# Fitting a nanobody to a leucine rich repeat variant protein

How do you grip a surface that is part greasy and part charged? The target, a leucine rich repeat variant protein from an unclassified Roseateles, offers a mostly helical site where aromatic rings lie among acidic and other polar side chains. Covering a ring can pay, but covering a charge strips away its water, and the binder must offer something in exchange.

The target sequence, possibly one domain of the protein: MICSAEEFARLRISQIPAEQERAGSDDAPADVWLAVIERYPDMREWVANNKTVPLEVLDRLANDPSTAVRYTVAGKRKLSQDLQRALMRDPDSSVRHALACNAKCDTAVLAELTSDEEPFVSDAAKKRLQVRSGAL

The starting binder, a 115-residue nanobody: QVQLQESGGGLVQAGGSLRLSCAASGSISGARTITWYRQAPGKQREWVATMLIYDRTDYASSVEGRFTLSRDNAKNTVYLQMNSLKPEDTAVYYCNLEIDSVKYWGQGTQVTVSS

Backbone model:
């Protein structure tokens, strides 16, 4: 368990592979994650990347001004339907593309993404739907 | 502010390979998207391939498996490796970079694939 924002920051920049693994895999209390977001803004995408980060924290990061942070959120497997619908309307096409490529993206959301104005987003959504149809 | 120059086009026989380059006058390390489009005479411009943040790539179905995007940040250059070329790949190829919400375009390079 990661017990402080300072501990997360140290683990994230460590050159020891096991410590970097802990930054990606260890859980932490929600207030620790929120403290990282406030005190280490350059590490927000790595908060989103952590495998244990709670949906509450992902909801906060989905509104981050950084496209890199929102892009990372869009790739998470635990996104709620509400969060997916917000991300499919993200002004940045790379965030919408990440959602279209997400294996856990709701089929209804994916279907709407097939009409996206950016060809690389709409094509990704069409490919994903074709894979799901073939897997039946 | 950023100027792009495509190169590497030319005449090649079907089944051949070409590598297109897109050289930028400034840093590309902050580019949000790197996209190649192509336009054949009398046709609308079509999307070919896009690289996003973290070097994730996606390709149009017509080129997937044959074309590969890459970049070299030290040289401020983007590449499109084109293998197994077909006559229908004949077009002017344009690179496009998006940096700080601004899209920059090159002037294009001609690719001609003979049967």
């Amino acid at each position: 368990m990661i017990c402080s924002a300072e501990e997360f920051a140290r683990l994230r920049i460590s050159q020891i592979p096991a410590e970097q693994e802990r930054a990606g895999s260890d859980d932490a209390p929600a207030d620790v994650w929120l403290a990282v977001i406030e005190r280490y803004p350059d590490m927000r995408e790595w908060v989103a990347n952590n495998k244990t980060v709670p949906l509450e924290v992902l909801d906060r990061l989905a509104n981050d001004p950084s496209t890199a942070v929102r892009y990372t959120v869009a790739g998470k497997r635990k996104l709620s339907q509400d969060l997916q619908r917000a991300l499919m309307r993200d002004p940045d096409s790379s965030v919408r593309h990440a959602l279209a490529c997400n294996a856990k993206c709701d089929t209804a959301v994916l279907a709407e993404l097939t009409s996206d104005e950016e060809p690389f987003v709409s094509d990704a959504a069409k490919k994903r739907l074709q894979v799901r149809s073939g897997a039946l | 502010q950023v100027q792009l120059q495509e190169s590497g086009g030319g005449l090649v026989q079907a089944g051949g390979s070409l590598r297109l380059s897109c050289a930028a006058s400034g840093s590309i390390s902050g580019a949000r998207t790197i996209t190649w489009y192509r336009q054949a005479p009398g046709k609308q411009r079509e999307w070919v391939a896009t690289m996003l943040i973290y070097d994730r790539t996606d390709y149009a179905s017509s080129v997937e498996g044959r074309f590969t995007l890459s970049r070299d940040n030290a040289k401020n250059t983007v590449y499109l490796q084109m293998n197994s070329l077909k006559p229908e790949d004949t077009a002017v190829y344009y690179c496009n970079l998006e940096i700080d919400s601004v899209k920059y375009w090159g002037q294009g390079t001609q690719v001609t694939v003979s049967s």

All structures here are computed, and every effect on binding is an estimate that no experiment has tested. Residues are numbered sequentially along each chain, not by an antibody scheme.

At the outset, the nanobody's CDR2 loop lies across the target's Y71, H97 and F120, with framework residue W47 alongside. CDR1 and CDR3 reach the target's acidic loop residues D92 and E118. Each mutant is made from, and compared with, the best design so far, which we call the incumbent.

## 1. Position 59 in CDR2

How does Y59S change affinity for the target? It probably raises it. The binder's Y59 hydrogen bonds to the target's K127 through the backbone, and serine does the same. That bond evidently needs no ring, though the contacts do not explain the gain. Y59S is carried forward.

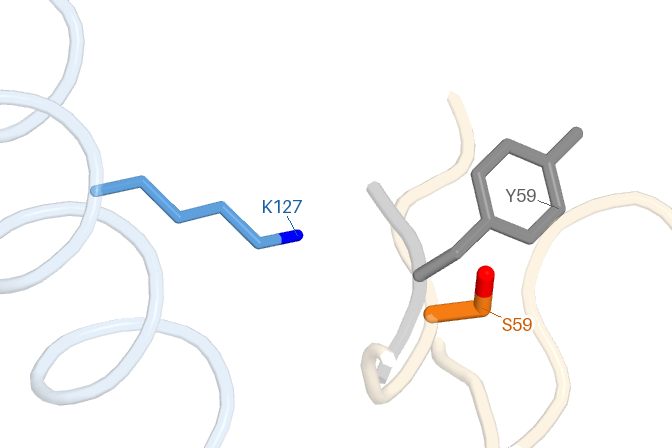
Y59S near the target's K127, with the old side chain in gray, the new one in orange and target residues in blue. Only one of the repeated predictions is pictured each time, with dashes for its possible hydrogen bonds; the text counts only contacts that most of the models share.

## 2. Positions 52 and 56 in CDR2

Does the L52F+R56F mutant lose affinity? Yes, affinity is predicted to fall. The binder's L52 nestles against the target's S94, H97 and F120, while R56 hydrogen bonds to the target's Y71. With both substitutions, the model finds no reliable binding position. Phenylalanine may be too bulky at 52 and cannot make the bond at 56, but we cannot divide the blame. The incumbent stays.

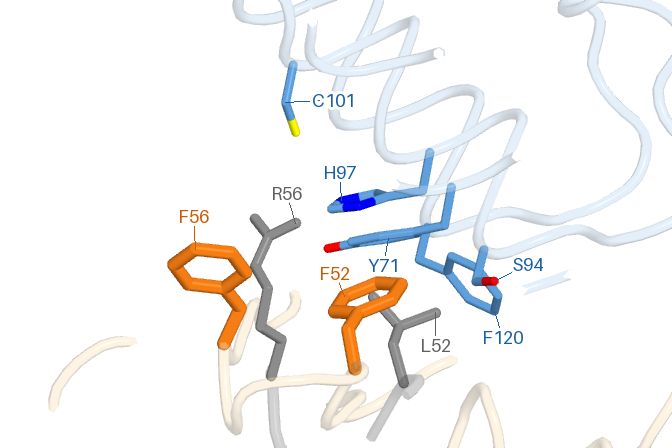
L52F+R56F with the target's Y71, S94, H97 and F120.

## 3. Positions 53 and 56 in CDR2

Is binding lower or higher after I53V+R56K? Lower, by prediction. In the incumbent, I53 rests on the target's Y71 and R56 hydrogen bonds to it; the mutant cannot be placed with confidence. Both substitutions look conservative, yet valine has less reach and lysine lacks arginine's flat, branched tip. Either could loosen the hold on that tyrosine, and neither is kept.

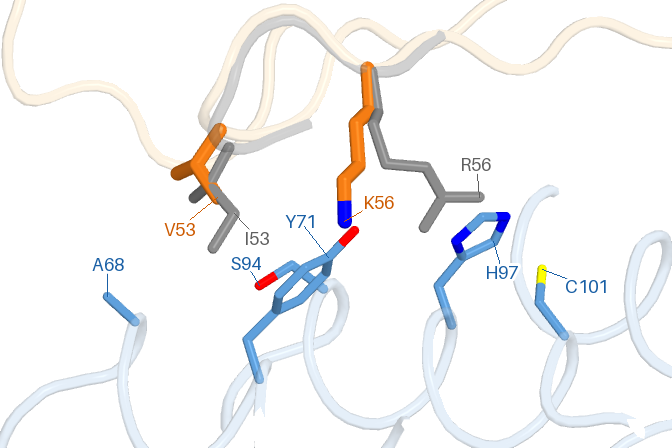
I53V+R56K laid onto the earlier design's pose, near the target's A68, Y71 and S94.

## 4. Position 54 in CDR2

What does Y54V do to affinity? It probably lowers it. The binder's Y54 lies against the target's E45 and Y71 and hydrogen bonds to E45. Valine has neither ring nor hydroxyl, and the mutant's position on the target becomes uncertain. This lone substitution suggests that the tyrosine helps hold the loop in place, and Y54 stays.

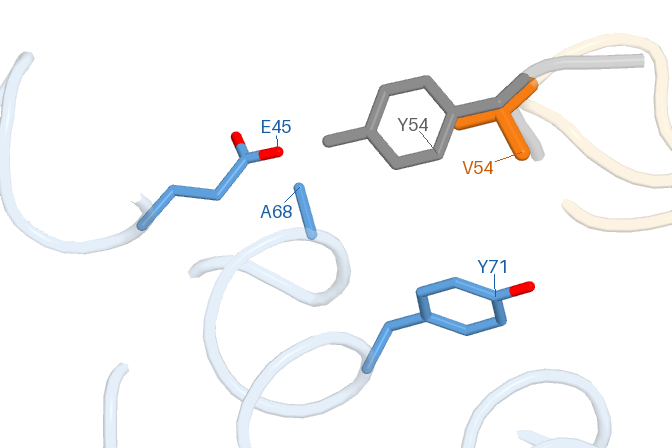
Y54V laid onto the earlier design's pose, beside the target's E45, A68 and Y71.

## 5. Position 103 in CDR3

Does K103S cost affinity? Yes, and the predicted loss is large. The binder's K103 forms a salt bridge with the target's E118. Serine is short and neutral, and no dependable arrangement of the complex emerges with it. Since nothing else changes, we can infer that this charge pair is an important anchor. The incumbent keeps its lysine.

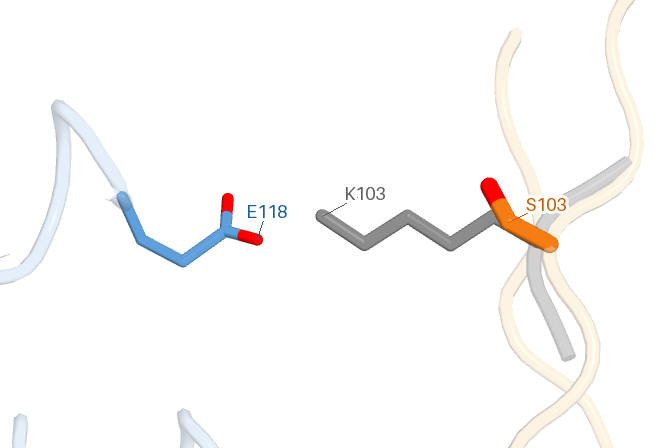
K103S laid onto the earlier design's pose, opposite the target's E118.

## 6. Position 53 in CDR2

Is binding weaker or stronger after I53P? It is predicted to be stronger. Isoleucine touches the target's Y71; proline keeps that contact and adds the target's S94. Elsewhere, the binder's T33 settles against the target's S94 and F120, and framework Y37 gains a hydrogen bond to the target's E118. Proline restricts the backbone, so it may shape CDR2 in a way that seats the whole face better. I53P joins Y59S in the incumbent.

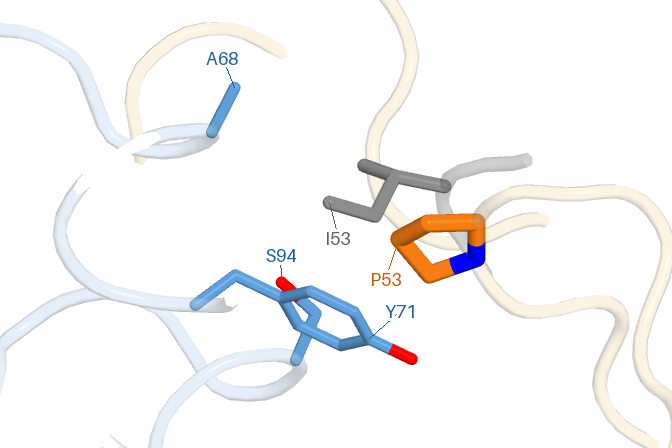
I53P with the target's A68, Y71 and S94.

## 7. Position 54 in CDR2 and 98 in CDR3

How does Y54E+E98Q change affinity? It probably reduces it. Glutamate at 54 gives up the tyrosine's bond to the target's E45 and its packing on Y71, and makes no lasting contact; repulsion from E45 is a plausible reason.

The binder's E98 sits awkwardly near the like-charged D92 of the target, but packs against D92 and S93 and hydrogen bonds to S93's side chain and backbone. Glutamine removes the repulsion and bonds to D92, while losing S93. Its own effect cannot be separated out, and both substitutions are dropped.

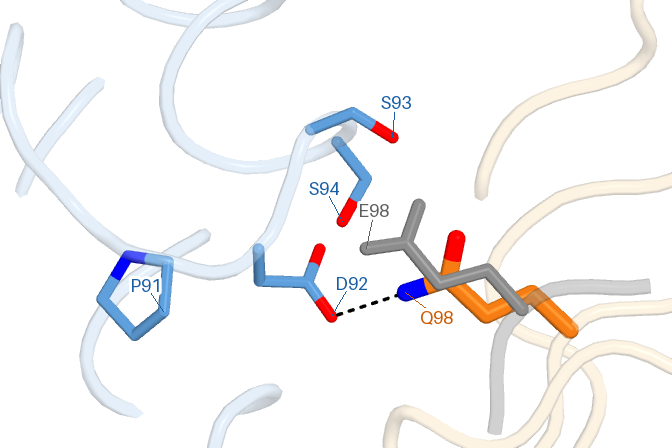
E98Q beside the target's P91, D92, S93 and S94.

## 8. Position 32 in CDR1 and 52 in CDR2

Does the R32I+L52Q mutant lose affinity? Yes, the model expects a loss. R32 leans on the target's T67 and A68, whereas isoleucine finds no stable partner, although the binder's A31 takes up those contacts. Glutamine at 52 hydrogen bonds to the target's H97 and the backbone of S94, and touches Y71 and H97. However, it abandons leucine's packing on S94 and F120, and the binder's P53 also slips off S94.

New hydrogen bonds may not repay lost nonpolar packing, since polar groups already bond well to water. R32I could also contribute, and the incumbent stands.

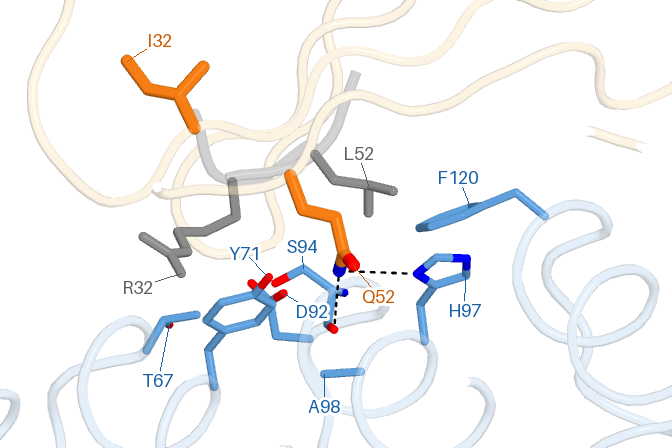
L52Q+R32I with the target's T67, Y71, S94, H97 and F120.

## 9. Position 50 in CDR2 and 98 in CDR3

Is binding lower or higher after T50A+E98S? Higher, in the model. Alanine at 50 still touches the target's F120, without bringing a hydroxyl toward the ring. Serine at 98 sheds both the repulsion from the target's D92 and the bonds to S93, leaving no persistent contact.

The rest of the face adjusts. The binder's W47 gains a hydrogen bond to the target's D123, its Y54 packs against E45 and its D58 against H97, while its Y37 loses E118 and P119. Either substitution could be responsible for the gain, and both are carried forward.

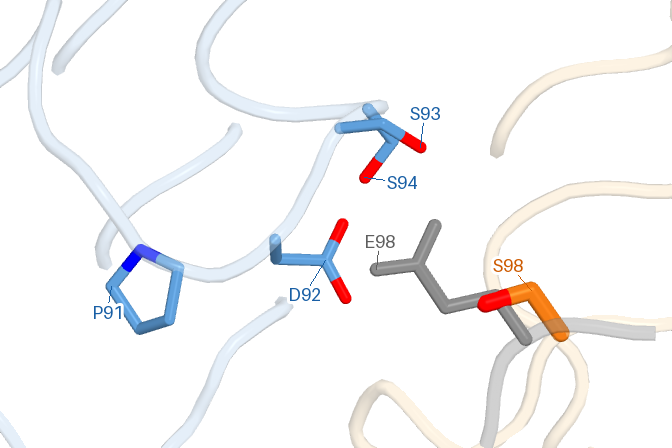
E98S near the target's P91, D92, S93 and S94.

## 10. Position 32 in CDR1 and 56 in CDR2

What happens to affinity with R32N+R56N? It probably rises. By now R32 only grazes the target's T67 and D92, while asparagine packs against T67 and hydrogen bonds to D92. Asparagine at 56 preserves the bond to the target's Y71, so that bond needs no positive charge. The binder's Y37 regains E118, although its S59 and S101 lose their bonds to the target's K127 and P91, respectively.

Short amides may do these jobs with less flexibility to surrender than arginines. The pair enters the incumbent together.

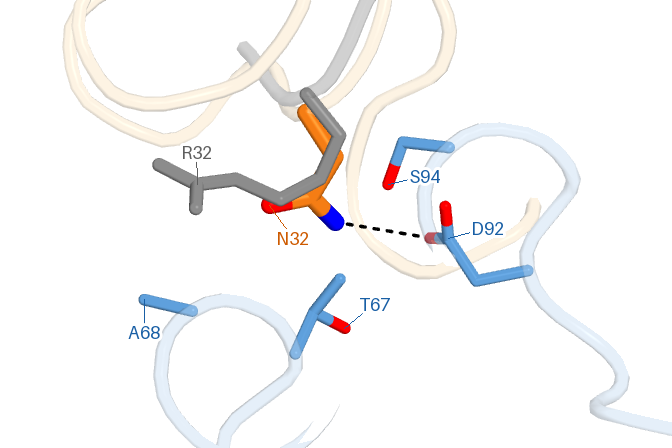
R32N with the target's T67, A68, D92 and S94.

## 11. Position 54 in CDR2

Does Y54V cost affinity in this changed background? Yes, a loss is predicted. The binder's Y54 now hydrogen bonds to the target's E45 and T72 and rests against Y71. This time the valine mutant can be placed, and it keeps the Y71 contact but neither bond. Nonpolar contact alone appears insufficient here, and the tyrosine is retained.

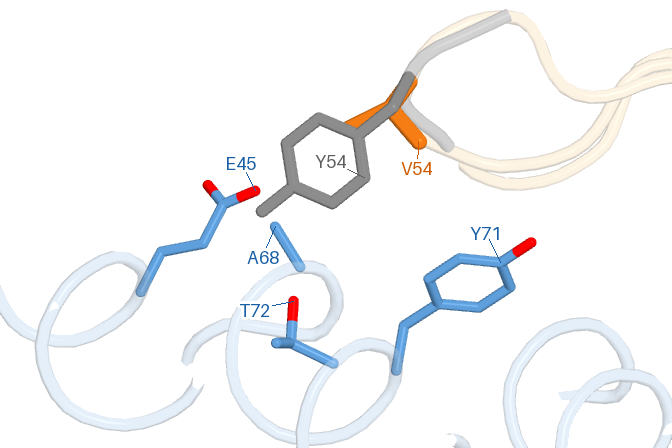
Y54V with the target's E45, A68, Y71 and T72.

## 12. Positions 52 and 54 in CDR2

Is binding weaker or stronger after L52P+Y54G? It is predicted to be much weaker. The binder's L52 touches the target's Y71, S94, H97 and F120, and Y54 engages the target's E45, T72 and Y71. The mutant has no trustworthy binding position. Besides removing those side chains, placing proline and glycine on either side of the binder's P53 may reshape the loop. Both substitutions are discarded.

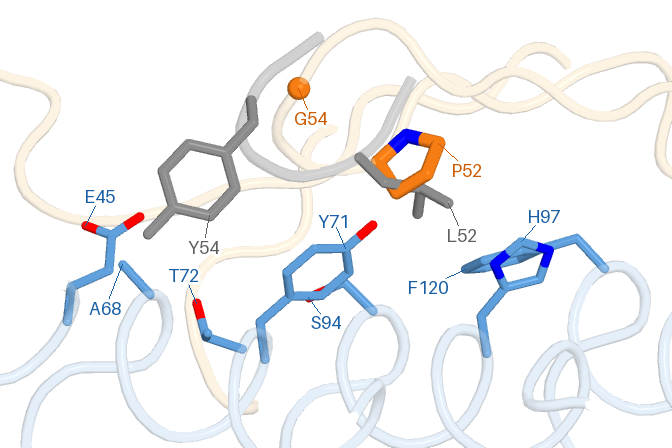
L52P+Y54G with the target's E45, Y71, T72, S94, H97 and F120.

## 13. Position 35 in CDR1 and 52 in CDR2

How does T35V+L52D change affinity? It probably lowers it sharply. T35 merely brushes the target's F120, while L52 sits among the target's Y71, S94, H97 and F120. The model cannot settle on a placement for the mutant. Burying aspartate's charge among those rings is the likelier culprit, although T35V is not tested alone. The incumbent is unchanged.

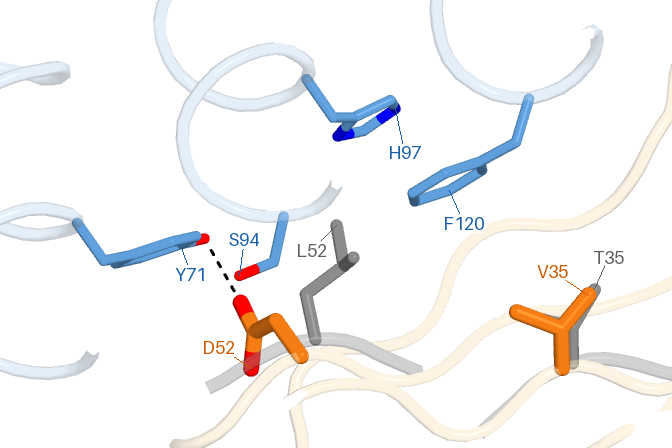
L52D+T35V with the target's Y71, S94, H97 and F120.

## 14. Positions 53 and 58 in CDR2

Does the P53A+D58E mutant lose affinity? Yes, the predicted drop is large. P53 lies against the target's Y71 and S94, and D58 both touches and hydrogen bonds to the target's H97. After the substitutions, the complex is no longer confidently modeled. Alanine frees the backbone, and glutamate's extra carbon may misplace the carboxylate. Either could explain the result, and neither is kept.

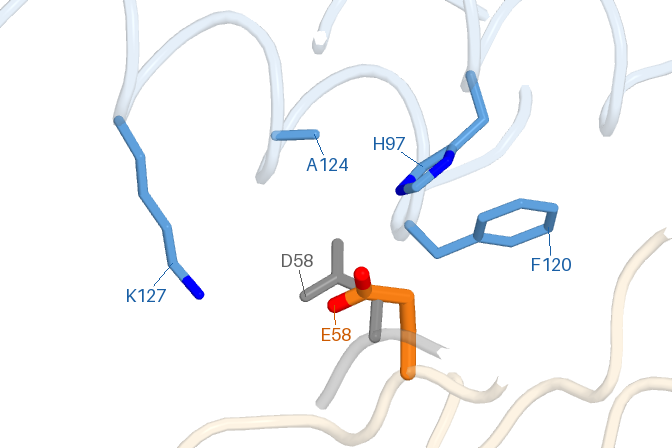
D58E near the target's H97, F120, A124 and K127.

## 15. Positions 98 and 101 in CDR3

Is binding lower or higher after S98E+S101G? Higher, by prediction. Neither serine holds a steady contact in the incumbent. Restored E98 again packs against the target's D92 and S93 and bonds to S93, despite D92's like charge. Glycine at 101 lightly touches the target's P91 and D92. The binder's D100 also gains a hydrogen bond to the target's T67, and its T35 closes onto F120.

Glycine may let CDR3 bend so that glutamate fits better. Because both removing and restoring E98 accompany gains, each time with another substitution, its own value remains unresolved. Both substitutions are kept.

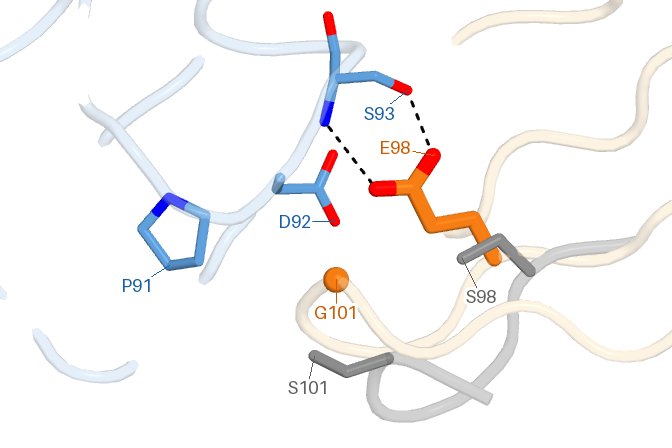
S98E+S101G with the target's P91, D92 and S93.

## The resulting design

This last mutant is the best overall. It differs from the start by R32N+T50A+I53P+R56N+Y59S+S101G, its modeled interface is confident, and it is predicted to bind far better than the starting nanobody.

Its sequence: QVQLQESGGGLVQAGGSLRLSCAASGSISGANTITWYRQAPGKQREWVAAMLPYDNTDSASSVEGRFTLSRDNAKNTVYLQMNSLKPEDTAVYYCNLEIDGVKYWGQGTQVTVSS

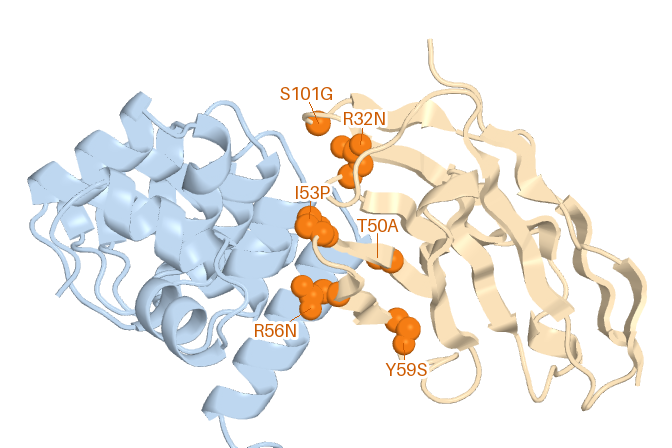
The whole final complex, with the target in pale blue, the binder in pale orange and side chains that differ from the start as orange spheres.

## What does this target want?

The predictions favor nonpolar packing against the target's Y71, H97 and F120, surrounded by well-placed polar partners. Single substitutions give the clearest evidence: the binder does best with proline at 53 against the target's Y71 and S94, tyrosine at 54 to reach its E45, and lysine at 103 to pair with its E118. Position 59 fares better with serine than tyrosine.

Paired substitutions give softer support to leucine at binder position 52, alanine at 50 against the target's F120, aspartate at 58 against its H97, asparagine at 32 and 56, and glutamate at 98 together with glycine at 101. The binder's framework W47 and Y37, never varied, add contacts along the target's stretch from E118 to D123.

The predictions argue against removing the charge at binder position 103 or the tyrosine at 54. More tentatively, they disfavor aromatic, polar, charged or proline replacements for L52, and even conservative-looking swaps in CDR2, where length and backbone shape seem to matter as much as chemical class.